Scientist: The target is a carrier domain-containing protein from Pseudoalteromonas, possibly just one domain of it: MNSAELKSFFSDFLEQRGVEVAEGDIEQYNFVEEGALDSFELLSMILQIESQFGVKVTPSELMDESNAQLGALINTILAK

The starting antibody Fv, numbered sequentially along each chain, is: VH: QVQLKQSDAELVKPGASVKISCKASGYDFARFKMHWVKQKPEQGLDWIGYILPFFDFIKYNEKFKDKVTLTADKSSSTASMHLNSLTSEDSAVYFCKRGYKGEEYWGQGTTLTVSS VL: DILMTQSHKFMSTSVGDRVSITCKASQDISRSLAWYQQKPGRSPKVLIYSASNRATGVPDRFTGSGSGTDFTLTISNVQSEDLTDYFCQQKSRGPLTFGVGTKLELK

A model of the two together, with the target as the first chain:
């Protein structure tokens, strides 16, 4: 599991739900504040991260301001 | 047919507290964030915060964290904003808003007037 | 906090014209910007989200452009109902700040 794999995961997850984020923008993207996903989609993201990478992310971690941008969230996941 | 119906205008004295409510219909209330926005004449719009009822998660603009308390009642599909220790600076129109990508629905606004 | 600046508080135009309203962010917000229209006594209405995506039901004459710090809402073939207030809002980072607005007036 590395940064590139996680960036690809988030990009694909968002794209499948009609949200396109350019590769150069992905680390700054804040899908929570953008209103890109509803609660069921956020839960699905958490479950897919666990399924694909064996890492648990709680709703509290996902919503935490320190993880607001995807780059920061990716670093949090990598540190687990 | 998504609708957000806000409570009626309020005229209150300084130092009092008030509750502004937002009744949602036509969608799954718990699934989406409910935002609150303050608008003063000639001063534009201030984002107050949101509540996400499914996760019982609340986020405040730090500017308002000591003034405002956000709540949601899933059984009645009602979001509420409590404002305490009112001053004339709190006089404004307050909106609730549900946002999801380009789908945004706004309440009609609640005018709060704080007057001695 | 990210400051959103709309340099023109008022702009004059005529029906049928093309007008561009600008918004500048104090730091890079990528494409995380929305444009709102607000008529007197009414709630705001989203026109554009993610800098350039037109919201459902918004006429083709409204287009959004820009990325980073400089953004533009362009109204082609201005209609009389378009003579009202327009606000930008950034959605990159909390608090979700708004511009002070631009009022479009009849020349």
């Amino acid at each position: 599991m590395n940064s590139a794999e996680l960036k690809s995961f988030f990009s694909d997850f968002l794209e499948q739900r009609g949200v396109e984020v350019a590769e150069g923008d992905i680390e700054q993207y804040n899908f929570v504040e953008e209103g890109a996903l509803d609660s069921f989609e956020l839960l699905s993201m958490i479950l897919q991260i666990e399924s694909q990478f064996g890492v648990k992310v709680t709703p509290s971690e996902l919503m935490d301001e320190s993880n607001a941008q995807l780059g920061a969230l990716i670093n949090t996941i990598l540190a687990k | 047919q998504v609708q957000l119906k806000q409570s009626d205008a309020e005229l209150v004295k300084p130092g009092a507290s008030v509750k502004i409510s937002c009744k949602a219909s036509g969608y799954d209330f718990a699934r989406f964030k409910m935002h609150w926005v303050k608008q003063k004449p000639e001063q534009g719009l201030d984002w107050i915060g949101y509540i996400l009822p499914f996760f019982d998660f609340i986020k405040y603009n730090e500017k308002f964290k000591d003034k405002v308390t956000l709540t949601a009642d899933k059984s009645s599909s009602t979001a509420s904003m409590h404002l305490n220790s009112l001053t004339s600076e709190d006089s404004a129109v307050y909106f609730c808003k549900r946002g999801y990508k380009g789908e945004e629905y706004w309440g009609q606004g609640t005018t709060l007037t704080v007057s001695s | 906090d990210i400051l959103m600046t709309q340099s023109h508080k008022f702009m004059s135009t005529s029906v049928g014209d093309r007008v561009s309203i600008t918004c500048k962010a104090s730091q890079d917000i990528s494409r995380s910007l929305a444009w709102y229209q607000q008529k007197p006594g009414r709630s705001p209405k989203v026109l554009i989200y993610s800098a350039s995506n037109r919201a459902t039901g918004v006429p083709d004459r409204f287009t959004g452009s820009g990325s980073g710090t400089d953004f533009t809402l362009t109204i082609s073939n201005v209609q009389s109902e378009d003579l009202t207030d327009y606000f930008c809002q950034q959605k990159s980072r909390g608090p979700l700040t708004f511009g002070v607005g631009t009022k479009l007036e009849l020349k």

Colleague: All structures here are computed, and each binding outcome is a prediction drawn from the modelled interface rather than a measurement.

Scientist: With H: and L: marking the antibody's heavy and light chains, and target residues unprefixed, is predicted binding lower or higher after H:K33→F/L:S92→Y?

Colleague: Higher. In CDR-H1, H:K33 hydrogen-bonds to the V32 backbone, whereas phenylalanine rests against the hydrophobic V32 and M63. In CDR-L3, tyrosine trades the serine's backbone hydrogen bond with N30 for a bond to Q69. H:K101 also gains a salt bridge to E41. Either mutation could be responsible, and both enter the reference.

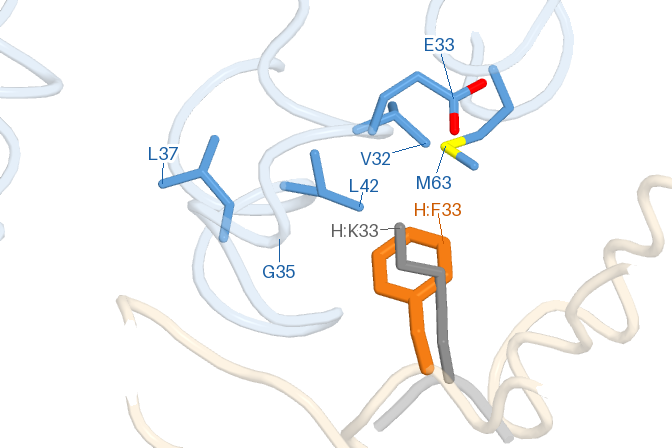
H:K33→F near V32, L42 and M63, with the old side chain gray, the new one orange and target residues blue. These views use one predicted model apiece and draw its polar contacts as dashes; the description keeps to bonds found in a majority of the models.

Scientist: Judge the H:F32→Y candidate: does predicted binding drop?

Colleague: No, it holds steady. Both rings lie against D38 from CDR-H1, and the added hydroxyl finds no partner on the target. The reference keeps phenylalanine.

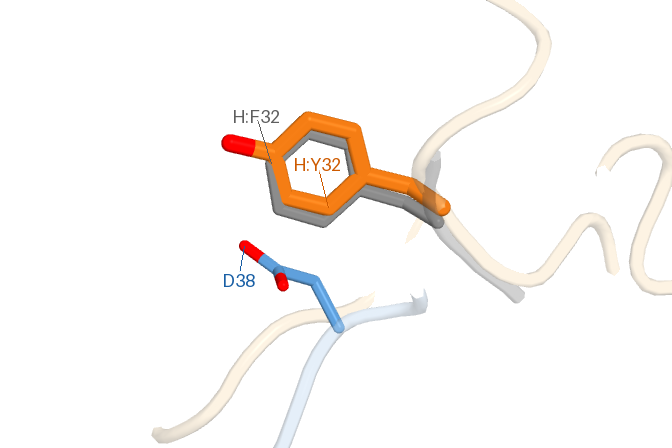
H:F32→Y beside D38.

Scientist: Tell me whether H:F55→N affects binding in the model.

Colleague: It seems to: predicted binding weakens. H:F55, in CDR-H2, covers S39, L42, L43 and P59, while asparagine only grazes M63. A small polar side chain probably leaves that largely hydrophobic patch poorly covered. H:F55 stays.

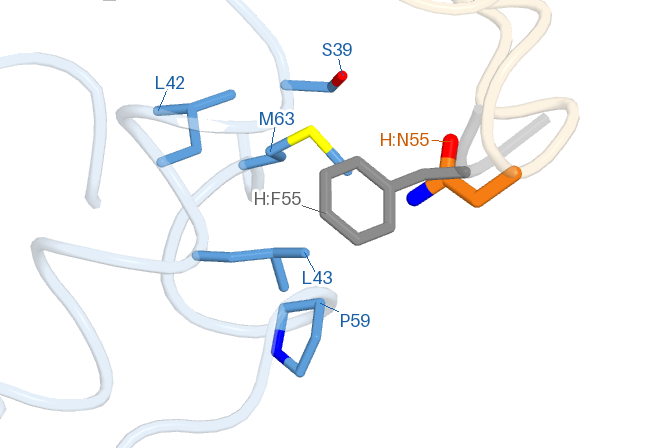
H:F55→N with S39, L42, L43, P59 and M63.

Scientist: Characterise the predicted effect of H:F55→Y/H:K59→T.

Colleague: Unfavourable: modelled binding suffers. Tyrosine keeps S39 and P59 and hydrogen-bonds to the S39 backbone, but loses L42 and L43. Further along CDR-H2, threonine gives up the lysine's salt bridge to E33 and makes no lasting contact. Either loss could matter, and neither mutation is kept.

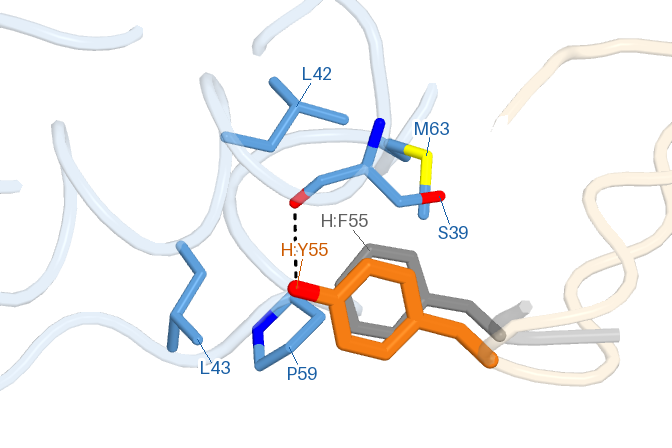
H:F55→Y with S39, L42, L43 and P59.

Scientist: Sort H:F32→L/H:K101→L into a bin: stronger binder, weaker binder or no change.

Colleague: A much weaker predicted binder. H:L32 still meets D38. In CDR-H3, H:L101 retains V19, A36 and the backbone bond with G35, but loses the lysine's salt bridge to E41 and hydrogen bond to the R17 backbone. The missing amine is the likelier cause, though the pair doesn't isolate it. The reference stands.

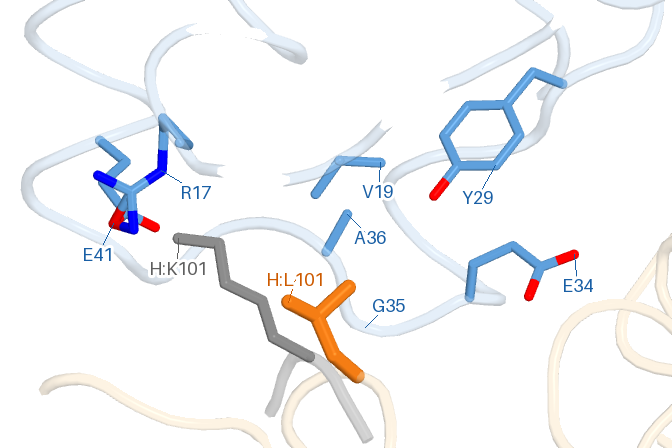
H:K101→L among R17, V19, G35, A36 and E41.

Scientist: Relative to the reference, would L:N53→R be expected to raise or lower binding?

Colleague: Neither; it would likely leave binding unchanged. This CDR-L2 asparagine has no consistent target contact, and arginine merely brushes G18 and E20. A positive charge at the rim apparently adds little without a firm salt bridge, so it isn't adopted.

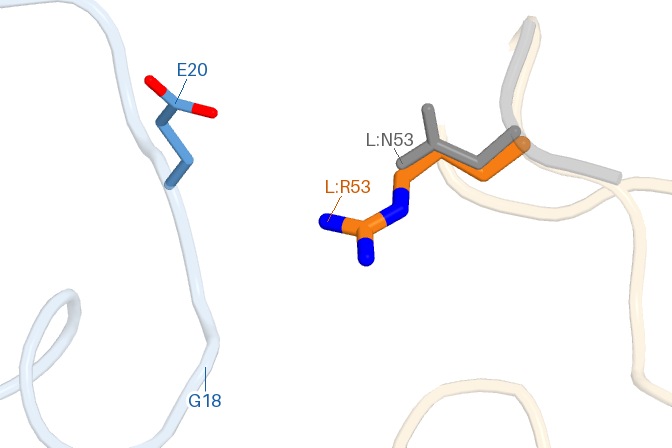
L:N53→R near G18 and E20.

Scientist: Is predicted binding lower or higher after H:G99→V?

Colleague: Higher. Glycine and valine both make only glancing contact with G35, so the contacts don't explain the gain. Valine restricts the backbone more and might steady CDR-H3, but that is conjecture. H:V99 joins the reference.

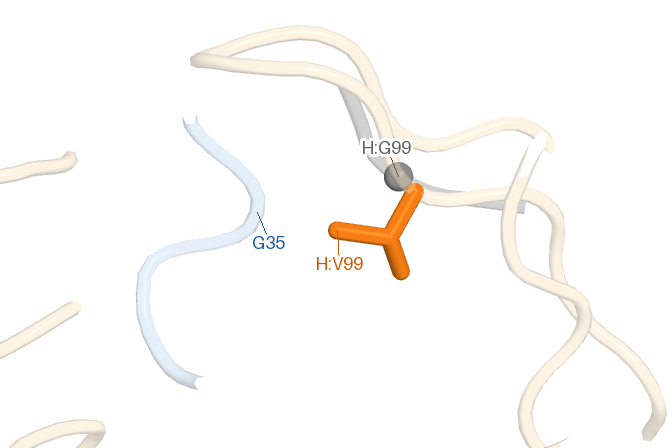
H:G99→V beside G35.

Scientist: Judge H:L52→F/L:Y92→G: does modelled binding drop?

Colleague: No, it holds steady. In CDR-H2, leucine only skims S39, L42 and M63, while phenylalanine settles against them and D38. Glycine at L:92 keeps a backbone bond to N30, which the tyrosine also makes in the current reference, but loses Q28 and Q69. A gain may be cancelling a loss, or both may be minor. The reference is unchanged.

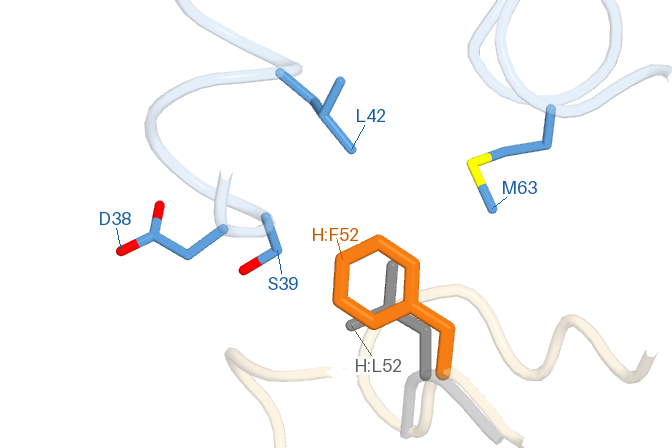
H:L52→F with D38, S39, L42 and M63.

Scientist: Tell me whether H:F33→Y/H:L52→P affects binding.

Colleague: It seems to: predicted binding weakens sharply. The ring at H:33 exchanges V32 for L42 while keeping M63, and proline makes only faint contact with S39 and M63. The H:K101 salt bridge to E41 disappears, as does L:K91's contact with E34. The hydroxyl may suit its hydrophobic surroundings poorly, or proline may distort CDR-H2. Both are dropped.

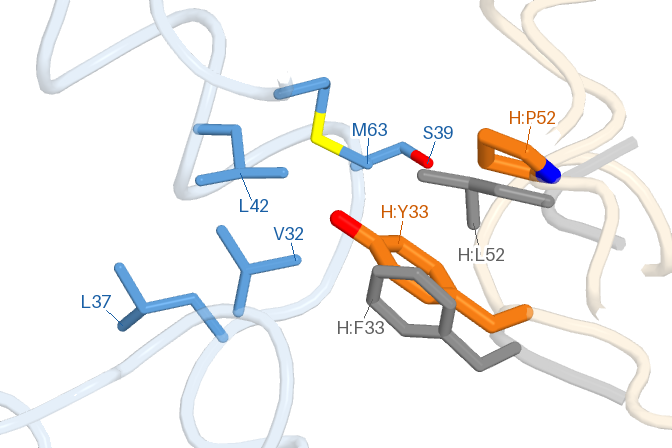
H:F33→Y/H:L52→P with V32, S39, L42 and M63.

Scientist: Characterise the effect of L:S30→D/L:G94→E.

Colleague: Strongly unfavourable: predicted binding suffers badly. Both original residues make only light contact. The new aspartate in CDR-L1 sits close to D25, and the glutamate in CDR-L3 close to E33 and E65. H:K59 also loses its salt bridge to E33. Repulsion between like charges is the natural reading, though I can't divide it between the sites. Neither is kept.

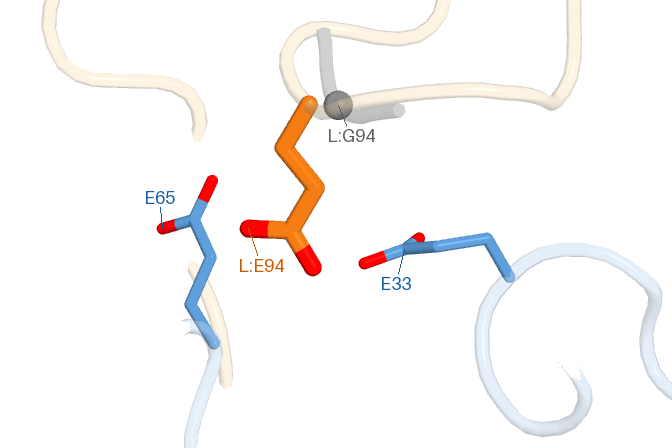
L:G94→E near E33 and E65.

Scientist: Which bin does H:R31→D/L:S30→V fall in: stronger, weaker or no change?

Colleague: Much weaker, by prediction. In CDR-H1, H:R31 forms a salt bridge with D38. Aspartate still hydrogen-bonds to S39 and touches F40, but that bridge is gone, and H:F54 loses F40. L:V30 makes fuller contact with D25 and Q28 than serine does. I suspect the charge reversal, although the valine isn't tested alone. The reference stands.

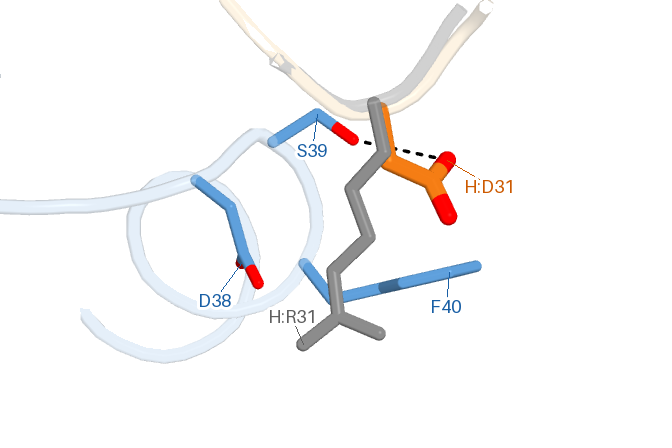
H:R31→D with D38, S39 and F40.

Scientist: Would H:K101→E be expected to raise or lower binding against the reference?

Colleague: Lower it, most likely, and by a lot. Only the backbone bond with G35 survives. Gone are the E41 salt bridge, the hydrogen bonds to the R17 and A36 backbones, and the packing against V19 and A36. Together with the leucine candidate, this suggests the site needs a positive, hydrogen-donating tip. H:K101 stays.

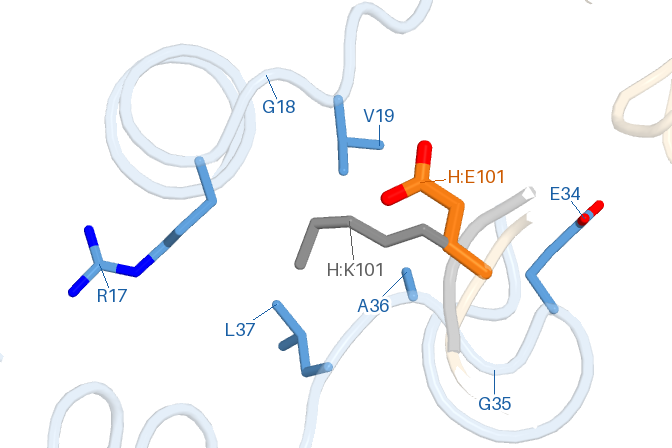
H:K101→E among R17, V19, G35 and A36.

Scientist: Is predicted binding lower or higher after L:S32→V?

Colleague: Lower. This CDR-L1 serine hydrogen-bonds to E34, whereas valine can only lean against it. L:Y92 also loses its backbone bond to N30. The carboxylate presumably prefers a hydroxyl to a nonpolar neighbour, and the serine remains.

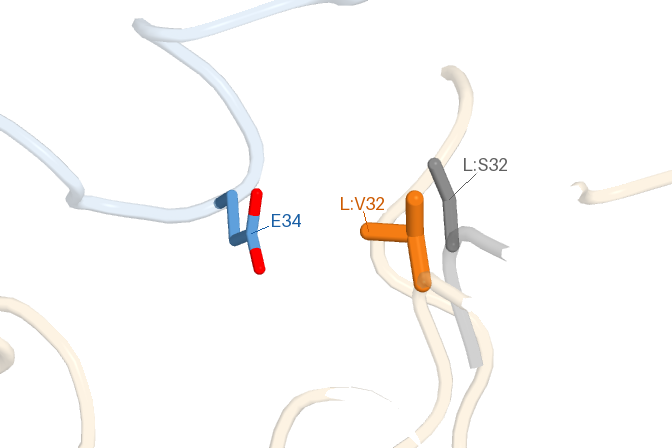
L:S32→V beside E34.

Scientist: Judge L:K91→R/L:G94→I: does predicted binding drop?

Colleague: No, it climbs. In CDR-L3, arginine lies against E34 as lysine does, preserving the positive charge. Isoleucine contacts E33 and E65, where glycine hardly reaches E33. H:Y50 gains a hydrogen bond to E33, while H:K59 swaps its E33 salt bridge for a bond to the M63 backbone. Uncharged bulk at L:94 may fill space without glutamate's repulsion, but the credit can't be separated. Both enter the reference.

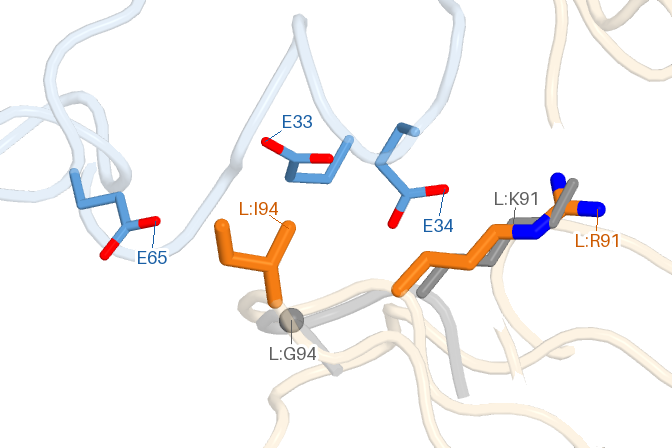
L:K91→R/L:G94→I with E33, E34 and E65.

Scientist: Tell me whether H:F32→L/H:Y100→F affects predicted binding.

Colleague: It doesn't appear to. Leucine keeps the D38 contact. In CDR-H3, phenylalanine still meets L37 and D38 but loses the tyrosine's contact and hydrogen bond with E41, which therefore seem dispensable. Tolerance of H:L32 here also points to H:K101→L as the source of the earlier drop. The reference doesn't change.

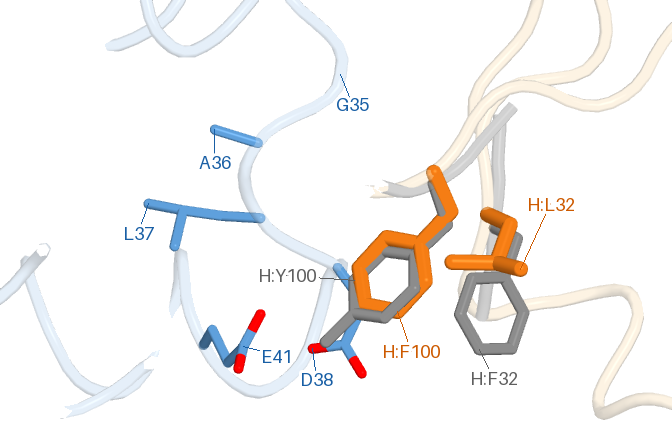
H:F32→L/H:Y100→F with L37, D38 and E41.

Scientist: Characterise the effect of H:F57→L.

Colleague: Neutral: predicted binding is unaltered. This CDR-H2 phenylalanine rests on M63, and leucine reaches P59 and S60 as well. Nearby, H:F55 loses L42 while H:F33 picks it up. Either hydrophobic side chain seems adequate, and H:F57 stays.

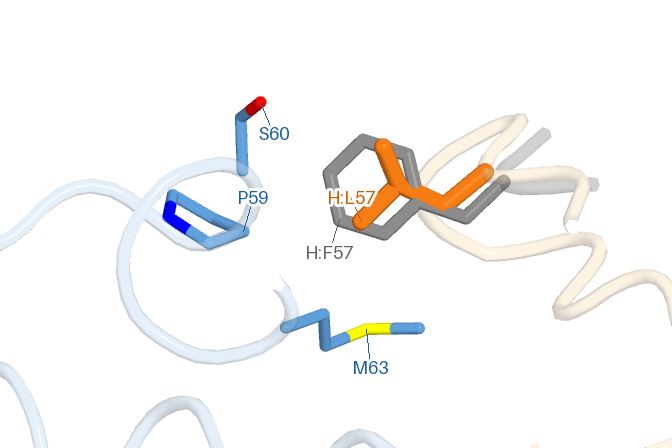
H:F57→L with P59, S60 and M63.

Scientist: Sort H:F54→N/H:F55→Y: stronger binder, weaker binder or no change?

Colleague: No predicted change. In CDR-H2, asparagine gives up F40 and L43, and tyrosine gives up L42, L43 and P59, but both hydrogen-bond to S39. Those bonds, with H:F33 now reaching L42, may offset the lost packing. This makes H:K59→T the likelier culprit in the earlier tyrosine pair, though the backgrounds differ. Neither mutation is adopted.

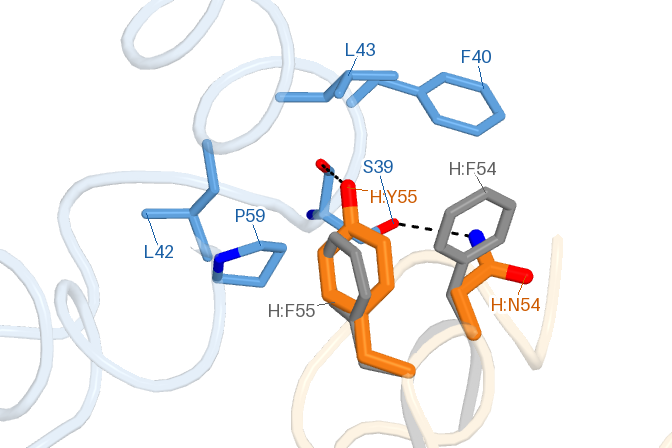
H:F54→N/H:F55→Y with S39, F40, L42, L43 and P59.

Scientist: Which design comes out best overall?

Colleague: The reference carrying H:K33→F/H:G99→V/L:K91→R/L:S92→Y/L:G94→I. It is predicted to bind far better than the start, with a confidently modelled interface. Its sequence is: VH: QVQLKQSDAELVKPGASVKISCKASGYDFARFFMHWVKQKPEQGLDWIGYILPFFDFIKYNEKFKDKVTLTADKSSSTASMHLNSLTSEDSAVYFCKRVYKGEEYWGQGTTLTVSS VL: DILMTQSHKFMSTSVGDRVSITCKASQDISRSLAWYQQKPGRSPKVLIYSASNRATGVPDRFTGSGSGTDFTLTISNVQSEDLTDYFCQQRYRIPLTFGVGTKLELK

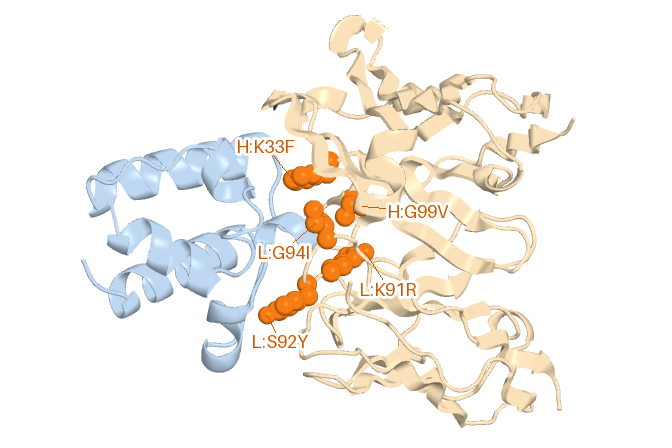
The final complex, with the target pale blue, the binder pale orange and side chains that differ from the start as orange spheres.

Scientist: So what does this target want from a binder?

Colleague: The predictions favour positive or hydrogen-donating side chains facing its acidic residues. The clearest case is H:K101 at E41, followed by L:S32 at E34 and, from a paired mutation, H:R31 at D38. H:K59 is probably worth keeping too.

Across V32, L42, L43, P59 and M63, they favour hydrophobic cover, with phenylalanine at H:33, an aromatic ring at H:55 and phenylalanine or leucine at H:57. Valine is preferred to glycine at H:99, for reasons the contacts leave open. In CDR-L3, the favoured set is L:R91 against E34, L:Y92 against Q28 and Q69, and L:I94 against E33 and E65, though each arrives as part of a pair. H:32, H:54, L:53 and the hydroxyl of H:Y100 look more forgiving.

They disfavour new acidic residues facing the target's carboxylates, loss of the charge at H:101, valine at L:32, asparagine at H:55, and tyrosine at H:33 combined with proline at H:52.